# Fitting a nanobody to a strand surface of GrpE

A binder for this site on GrpE, a protein here taken from Clostridia, has to deal with greasy and charged side chains at close quarters. The target's strands and an adjoining loop present Val147, Met148, Phe164 and Met179 alongside Glu162 and Lys181, and a helix contributes Arg97. Covering the nonpolar groups is usually rewarding, but charges that lose their water need new partners. Every structure and binding effect described here is a computational prediction, not a measurement.

The target sequence is: MLADKEKKNLKDEELKAEENAENAENSEANEPAPEPETNELEKAKEEINALNDKYLRLCAEYDNFKKRTAREKEAIYIDAAADAIKELLPVMDNLERAIGSISDKESDIYKGVEMVYKQTEEIFKKLGVCETKAVGEEFNPELHNAVMHIEDENVTENTVVEEFQKGYTYKDKVLRYSMVKVAN

The starting nanobody is: QVQLVESGGGLVQAGGSLRLSCAASGRTFDILAMGWFRQAPGKEREFVAVVKTTGDSTDYAHSVKGRFTISRDNAKNTVYLQMNSLKPEDTAVYYCAVLDSDSEGEGFNYWGQGTQVTVSS

Predicted complex (target, then binder):
Amino acid sequence: MLADKEKKNLKDEELKAEENAENAENSEANEPAPEPETNELEKAKEEINALNDKYLRLCAEYDNFKKRTAREKEAIYIDAAADAIKELLPVMDNLERAIGSISDKESDIYKGVEMVYKQTEEIFKKLGVCETKAVGEEFNPELHNAVMHIEDENVTENTVVEEFQKGYTYKDKVLRYSMVKVAN
Amino acid sequence: QVQLVESGGGLVQAGGSLRLSCAASGRTFDILAMGWFRQAPGKEREFVAVVKTTGDSTDYAHSVKGRFTISRDNAKNTVYLQMNSLKPEDTAVYYCAVLDSDSEGEGFNYWGQGTQVTVSS
Repeated sequence: MLADKEKKNLKDEELKAEENAENAENSEANEPAPEPETNELEKAKEEINALNDKYLRLCAEYDNFKKRTAREKEAIYIDAAADAIKELLPVMDNLERAIGSISDKESDIYKGVEMVYKQTEEIFKKLGVCETKAVGEEFNPELHNAVMHIEDENVTENTVVEEFQKGYTYKDKVLRYSMVKVAN
Repeated sequence: QVQLVESGGGLVQAGGSLRLSCAASGRTFDILAMGWFRQAPGKEREFVAVVKTTGDSTDYAHSVKGRFTISRDNAKNTVYLQMNSLKPEDTAVYYCAVLDSDSEGEGFNYWGQGTQVTVSS
């Protein structure tokens, strides 16, 4: 009977028994009052209502805990993957350096290094790793680290004009800022 | 982790030439760019020239463009600054600097001790 409507079920007819006891008791002084059984019933109903409140609050807290825990687990997985991928970024940097250092672009060595680079790019794309756009963009301190400034009348102020090191993101998490040259 | 040794400074008459050298040693694997900066007495240190180690891109301060040439020998991890048509205002201590992949802050993270260039009128 406690399933639901505290107002409806608890108050009415049973409480009347308490009131009738009061009327029957014109006796002494209002000594009023032996503790009627209905007083025990009212205490029990109040305890039931308090427990129901606690139960509903606990259910809400548990649901919030489940949602928070699921988000925390996903964040931990993403952070762990990001850390591992970040450790691989120097390999990408070194492949780019090797490509830039090989003068004979028709050599088998150049073609081999370029193939490894392209394969690694494809793997990064599958993982959700993206290059940060830099050259030609407006400087953005959340994505770029300006390591050098120059004067360039031919471009808008605060424009990235060169990239010294590529930046990367993983699922909207910044793995590494681009190191860039910015026009004043 | 990277040590830089400059050489080639000295005294020269206006209109003359000097060639600076800077040899990098230690952990040179991660060098992204090498460059030159200078500081005249009573002035702030200023950019002179930079060369990127990938793609060999170069850039110069406006005041030296056309007179100075930066170049790099990857086999020796050495950067050079050829300074032609020198003027008295080029008088400064010239510093070699390196940007490597471990930079967490702004700008170049390894510096040489500097070499004096004096241009007399």

Residues are numbered sequentially along each chain, without an antibody numbering scheme. Mutations are always in the nanobody, and each variant is compared with the parent, the best design up to that point.

## S103N

The nanobody's Ser103, in CDR3, grazes the target's Met179. Asparagine in its place is predicted to be tolerated, with about the same affinity, and the parent stays. The longer side chain also brushes the target's Asn145 and Val147, probably too lightly to matter.

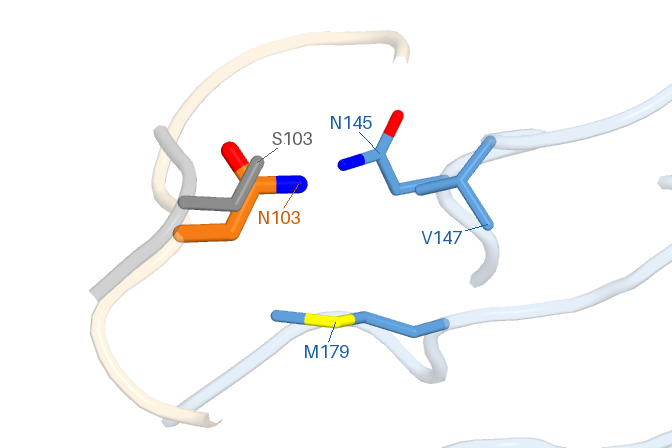
S103N near the target's Asn145, Val147 and Met179, with the old side chain in gray, the new one in orange and target residues in blue. These views use one predicted model apiece and draw its polar contacts as dashes; the discussion ignores those that don't recur across predictions.

## G107V

Gly107 in CDR3 lies just within reach of the target's Val147. With valine here, predicted affinity decreases, and the model cannot place the variant reliably. The loop may need glycine's flexibility or its lack of bulk.

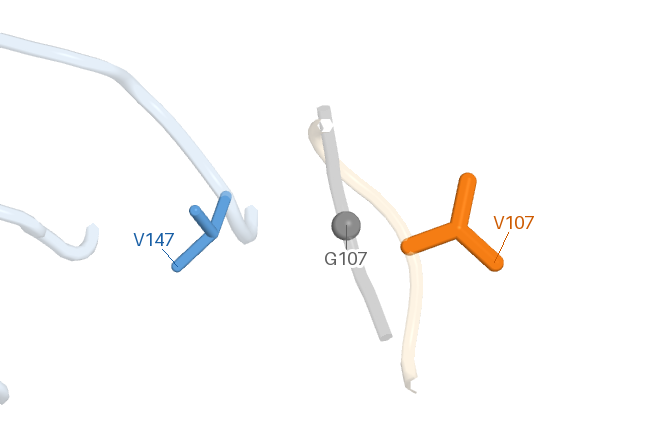
G107V beside the target's Val147.

## D30T and T53V

Asp30 in CDR1 and Thr53 in CDR2 both skim the target's Arg97. Changing them to threonine and valine is predicted to be advantageous, and this variant becomes the parent.

Both new residues still meet Arg97 only lightly. Elsewhere, the nanobody's Lys52 gains a salt bridge to the target's Glu162, while its Gly105 loses a backbone hydrogen bond to Asn145. The benefit may be indirect and cannot be assigned to either mutation.

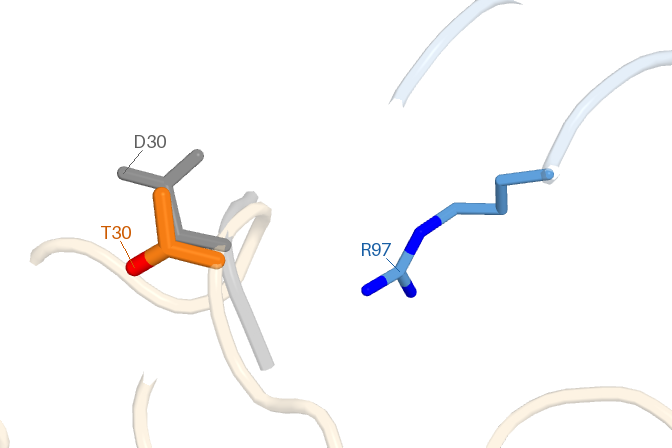
D30T beside the target's Arg97.

## V50I

Val50 in CDR2 rests against the target's Met148. Lengthening it to isoleucine leaves predicted affinity about level, so the parent keeps valine. Ile50 reaches the target's Phe164 as well, and the nanobody's Leu32 picks up Met179. There seems to be room for the extra carbon but little reward.

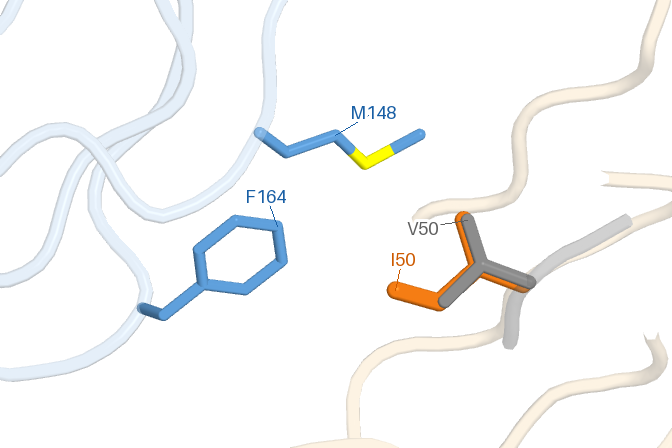
V50I with the target's Met148 and Phe164.

## T54Y, D59T and E106P

In CDR2, Thr54 leans on the target's Arg97 and Asp59 forms a salt bridge with Lys181, while Glu106 in CDR3 has no steady partner. The combination of tyrosine, threonine and proline comes out behind in the prediction. No dependable binding geometry emerges, so the contacts cannot show which mutation is responsible.

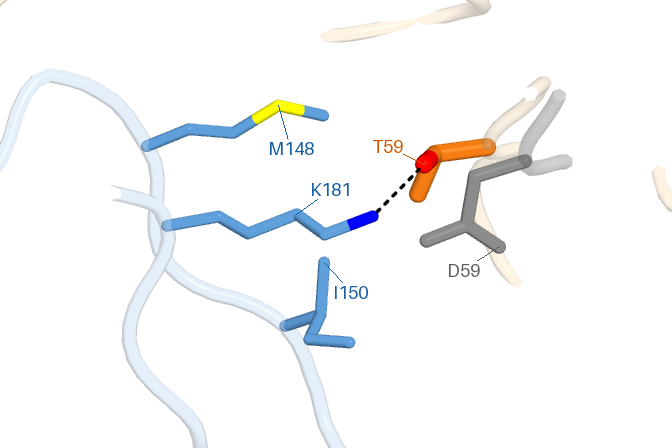
D59T among the target's Met148, Ile150 and Lys181.

## D100Y

Asp100 in CDR3 makes only glancing contact with the target's Met179. Tyrosine at this position is disfavored by the calculation, and the variant's placement is uncertain. One possibility is that the large ring disturbs the shape of CDR3.

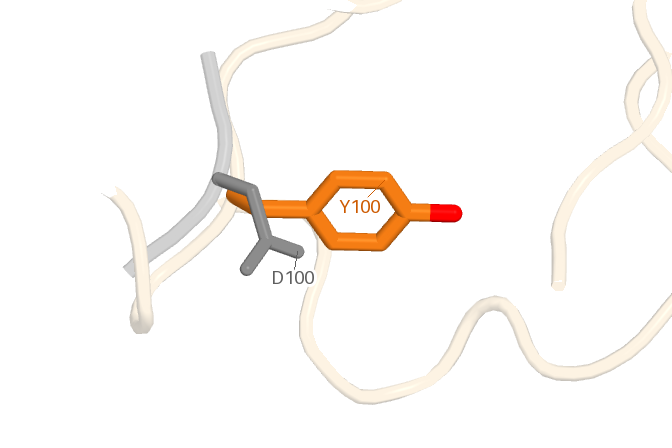
Close-up of D100Y, with no target residue near enough to be drawn.

## T54Y and E106P

This variant again replaces Thr54, which lies against the target's Arg97, and the unpartnered Glu106, but it retains Asp59. The pair is predicted to destabilize the complex, again without a trustworthy pose. Losing the Asp59 salt bridge is therefore not needed for a decline, though tyrosine and proline remain entangled.

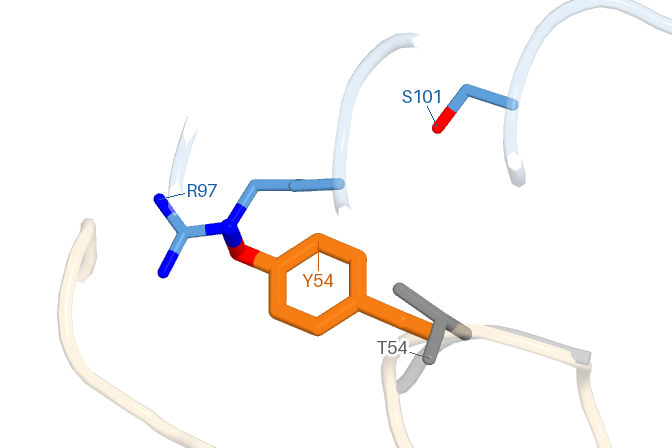
T54Y with the target's Arg97 and Ser101.

## A33S

Ala33 in CDR1 sets its methyl group against the target's Phe164. Serine is predicted to be severely damaging, and no reliable docked structure results. A plausible reason is that the added hydroxyl lands in a snug, nonpolar spot with nothing to hydrogen bond to.

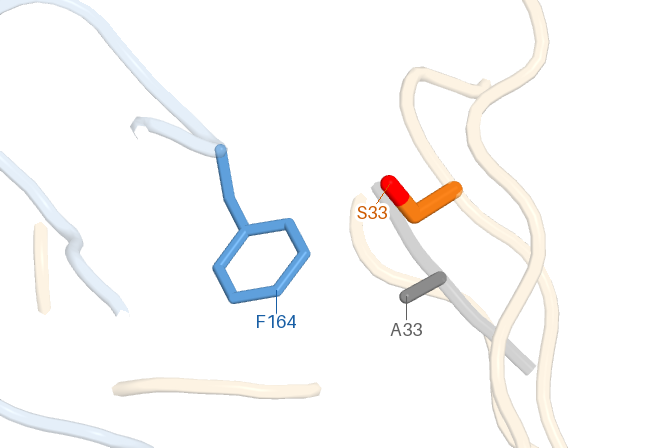
A33S against the target's Phe164.

## D59T, D100T and S103N

The parent's Asp59 pairs with the target's Lys181, while its Asp100 brushes Met179 and its Ser103 sits against that same methionine. With threonines at 59 and 100 and asparagine at 103, predicted affinity increases. All three mutations are carried forward.

Thr59 hydrogen bonds to Lys181 and adds nonpolar contact with Met148, while Thr100 and Asn103 touch Met179 much as their predecessors do. The nanobody's Leu32 gains Met179 and its Gly105 recovers the bond to Asn145, although its Phe29 and Ile31 lose backbone hydrogen bonds to Arg97. Threonine's mixed character may suit a spot between a lysine and a methionine, but the credit belongs to the set.

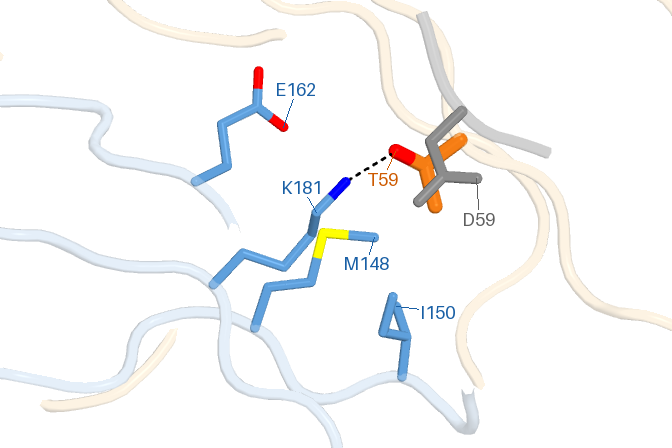
D59T with the target's Met148, Ile150, Glu162 and Lys181.

## T30P, L99F and G107Q

Thr30 now lies against the target's Arg97. In CDR3, Leu99 nestles among the target's Val147, Phe164 and Met179, and Gly107 skims Ala146 and Val147. Introducing proline, phenylalanine and glutamine, respectively, makes predicted affinity decrease sharply.

The model finds no convincing arrangement. Phenylalanine could overfill the leucine's niche, glutamine could crowd the loop, or proline could distort CDR1.

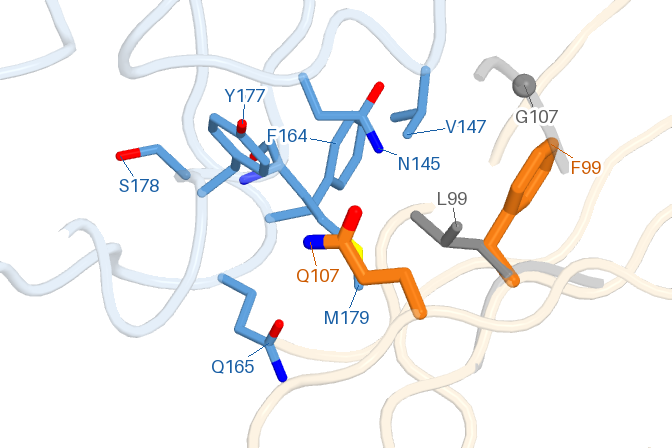
G107Q and L99F laid onto the parent's pose, near target residues including Val147, Phe164 and Met179.

## T30S and S57R

Here serine replaces Thr30, the neighbor of the target's Arg97, and arginine replaces Ser57 in CDR2, which hydrogen bonds to Glu162. The calculation disfavors the pair.

Ser30 has a lighter touch on Arg97, and Arg57 lies along Glu162 with neither a salt bridge nor the old hydrogen bond. The nanobody's Ile31 and Thr54 engage Arg97, and its Thr59 shifts from Met148 to Ile150. Meanwhile its Leu32 leaves Met179 and its Ser101 loses a backbone bond to Gln165. Opposite charges apparently need suitable geometry to help, though either mutation could cause the decline.

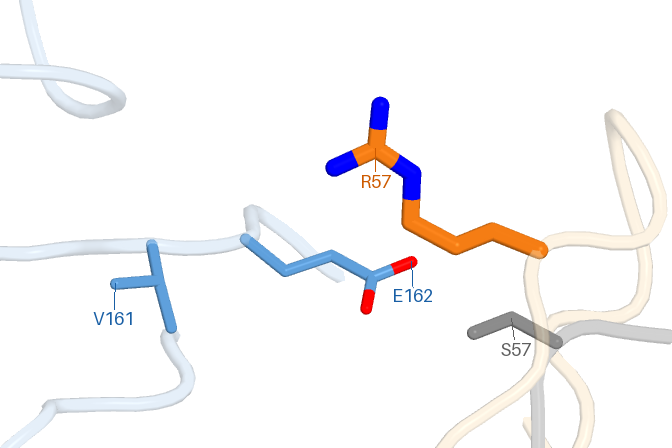
S57R beside the target's Val161 and Glu162.

## T59M, L99D and N103P

Thr59 touches the target's Met148 and Lys181, Leu99 sits in the nonpolar cluster around Phe164, and Asn103 rests on Met179. Switching them to methionine, aspartate and proline is predicted to destabilize the complex greatly, and the pose becomes uncertain. Burying a carboxylate at 99 is the obvious chemical suspect, but the other mutations may contribute.

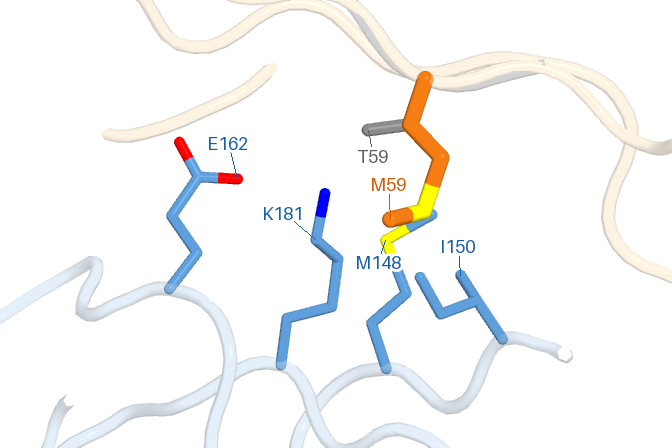
T59M laid onto the parent's pose, with the target's Met148, Ile150, Glu162 and Lys181.

## V50I, T59V and G107Y

Val50 and Thr59 share the target's Met148, with Thr59 also bonding to Lys181, and Gly107 grazes Ala146 and Val147. The variant carrying isoleucine, valine and tyrosine comes out far behind in the prediction, with no dependable structure.

Isoleucine alone is tolerated in an earlier parent, which points toward the other mutations. Valine lacks the hydroxyl that serves Lys181, and tyrosine adds bulk where even valine is disfavored.

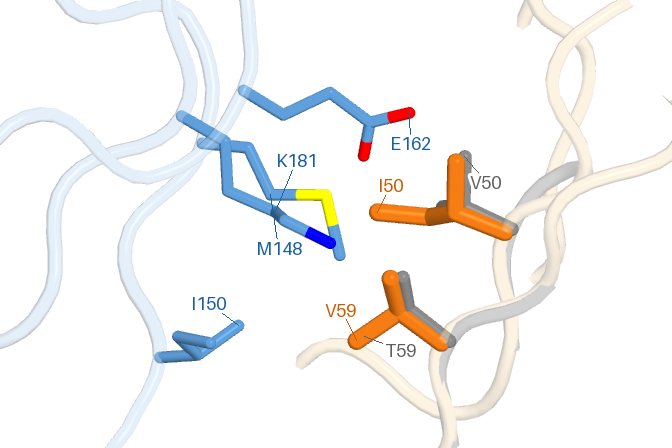
T59V and V50I laid onto the parent's pose, with the target's Met148, Ile150, Glu162 and Lys181.

## T54Y

In the current parent, Thr54 makes only faint contact with the target's Arg97. Tyrosine, introduced alone, is predicted to stabilize the complex, and the variant becomes the parent.

Tyr54 lies against Arg97, and an aromatic ring is a good general match for arginine's long chain and flat, charged tip. Both earlier variants with this tyrosine also carry E106P, which casts suspicion on the proline. They come from a different parent, however, so context may matter too.

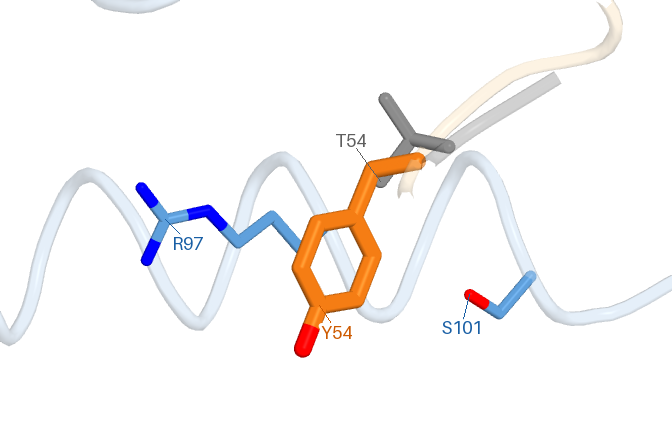
T54Y next to the target's Arg97 and Ser101.

## L32F

Leu32 in CDR1 fits against the target's Gln165 and Met179. Phenylalanine is predicted to be highly damaging, and the model no longer settles on a pose. Both residues are hydrophobic, so the likely problem is shape: the broad, rigid ring may not fit where leucine does.

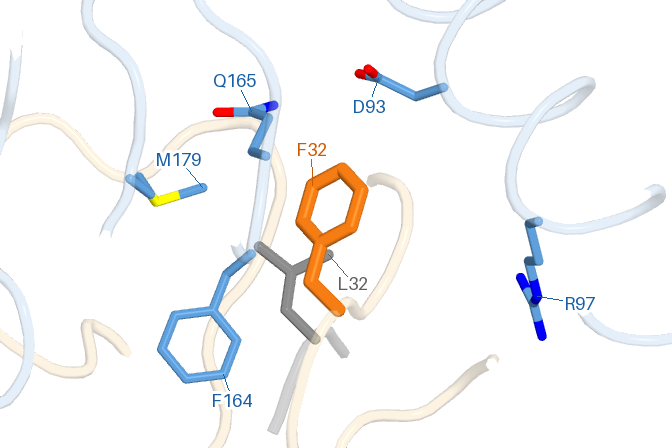
L32F among target residues including Phe164, Gln165 and Met179.

## Y54T and T59D

These mutations restore the starting residues in place of Tyr54, which covers the target's Arg97, and Thr59, which contacts Met148 and Lys181. Predicted affinity decreases steeply.

Thr54 scarcely reaches Arg97, and Asp59 regains the Lys181 salt bridge but gives up Met148. The nanobody's Gly107 adds a backbone hydrogen bond with the target's Val147. Losing tyrosine probably explains part of the drop, while the share due to aspartate is unresolved.

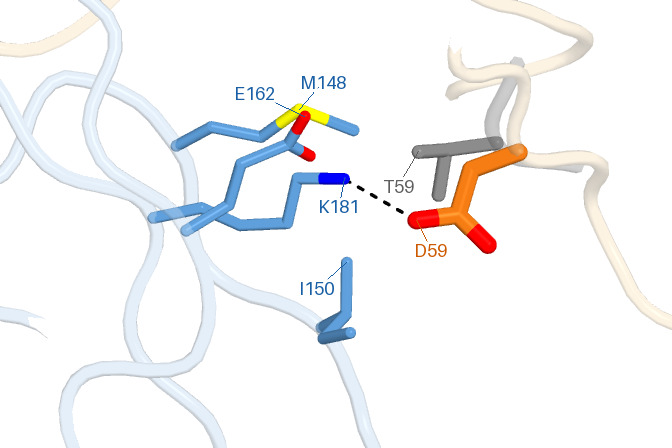
T59D with the target's Met148, Ile150, Glu162 and Lys181.

## N103F and E106V

Asn103 rests on the target's Met179, and Glu106 lightly touches Asn145 and Ala146. Replacing them with phenylalanine and valine is strongly disfavored by the calculation.

Despite its size, Phe103 only grazes Met179, and Val106 keeps just a slight contact with Ala146. The backbone bond between the nanobody's Gly107 and the target's Val147 appears here too. These greasy side chains may remain largely exposed, but the contacts do not fully explain so large a loss.

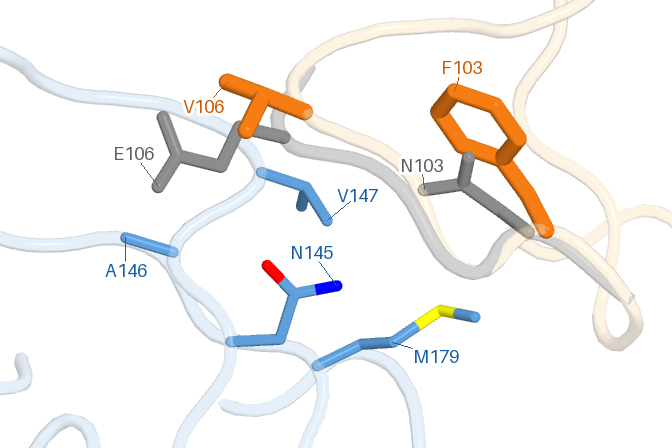
N103F and E106V near the target's Asn145, Ala146, Val147 and Met179.

## The final design

The best design is the variant made by adding T54Y alone, and it carries D30T, T53V, T54Y, D59T, D100T and S103N. It comes out far ahead of the starting nanobody in the prediction, with moderate confidence in the modelled interface.

Its sequence is: QVQLVESGGGLVQAGGSLRLSCAASGRTFTILAMGWFRQAPGKEREFVAVVKVYGDSTTYAHSVKGRFTISRDNAKNTVYLQMNSLKPEDTAVYYCAVLTSDNEGEGFNYWGQGTQVTVSS

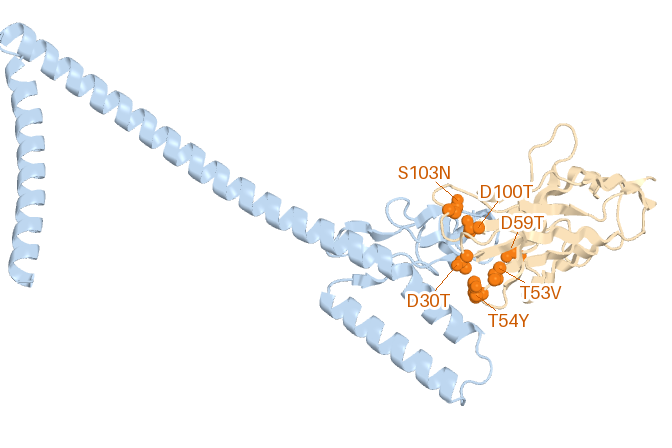
The final complex, with the target in pale blue, the nanobody in pale orange and side chains that differ from the start as orange spheres.

## What this target wants from a binder

The predictions favor a closely fitted nonpolar center. The nanobody's Ala33 and Leu99 cover the target's Phe164, with Leu99 also reaching Val147 and Met179. Its Leu32 meets Gln165 and Met179, while framework Phe47 and Val50 cover Met148. Isoleucine is tolerated at 50, but a hydroxyl at 33 or a ring at 32 is strongly disfavored.

Around that center, the favored design matches each target group with a suitable partner. Tyrosine at 54 lies against Arg97, a gain isolated by a single mutation. The nanobody's Lys52 and Ser57 engage the target's Glu162, and Lys52 also bonds to the backbone of Glu163. A small, hydroxyl-bearing residue at 59 serves both Met148 and Lys181, although its benefit appears only alongside other changes.

In CDR3, the calculation favors keeping Gly107, a modest polar residue at 103, and the backbone bonds from Ser101 and Gly105 to the target's Gln165 and Asn145. It argues against tyrosine at 100 and, on less direct evidence, against prolines in this loop, replacing Leu99, or making 103 and 106 greasy together. An added salt bridge or hydrogen bond does not guarantee higher predicted affinity here, and each is best weighed against the packing lost with it.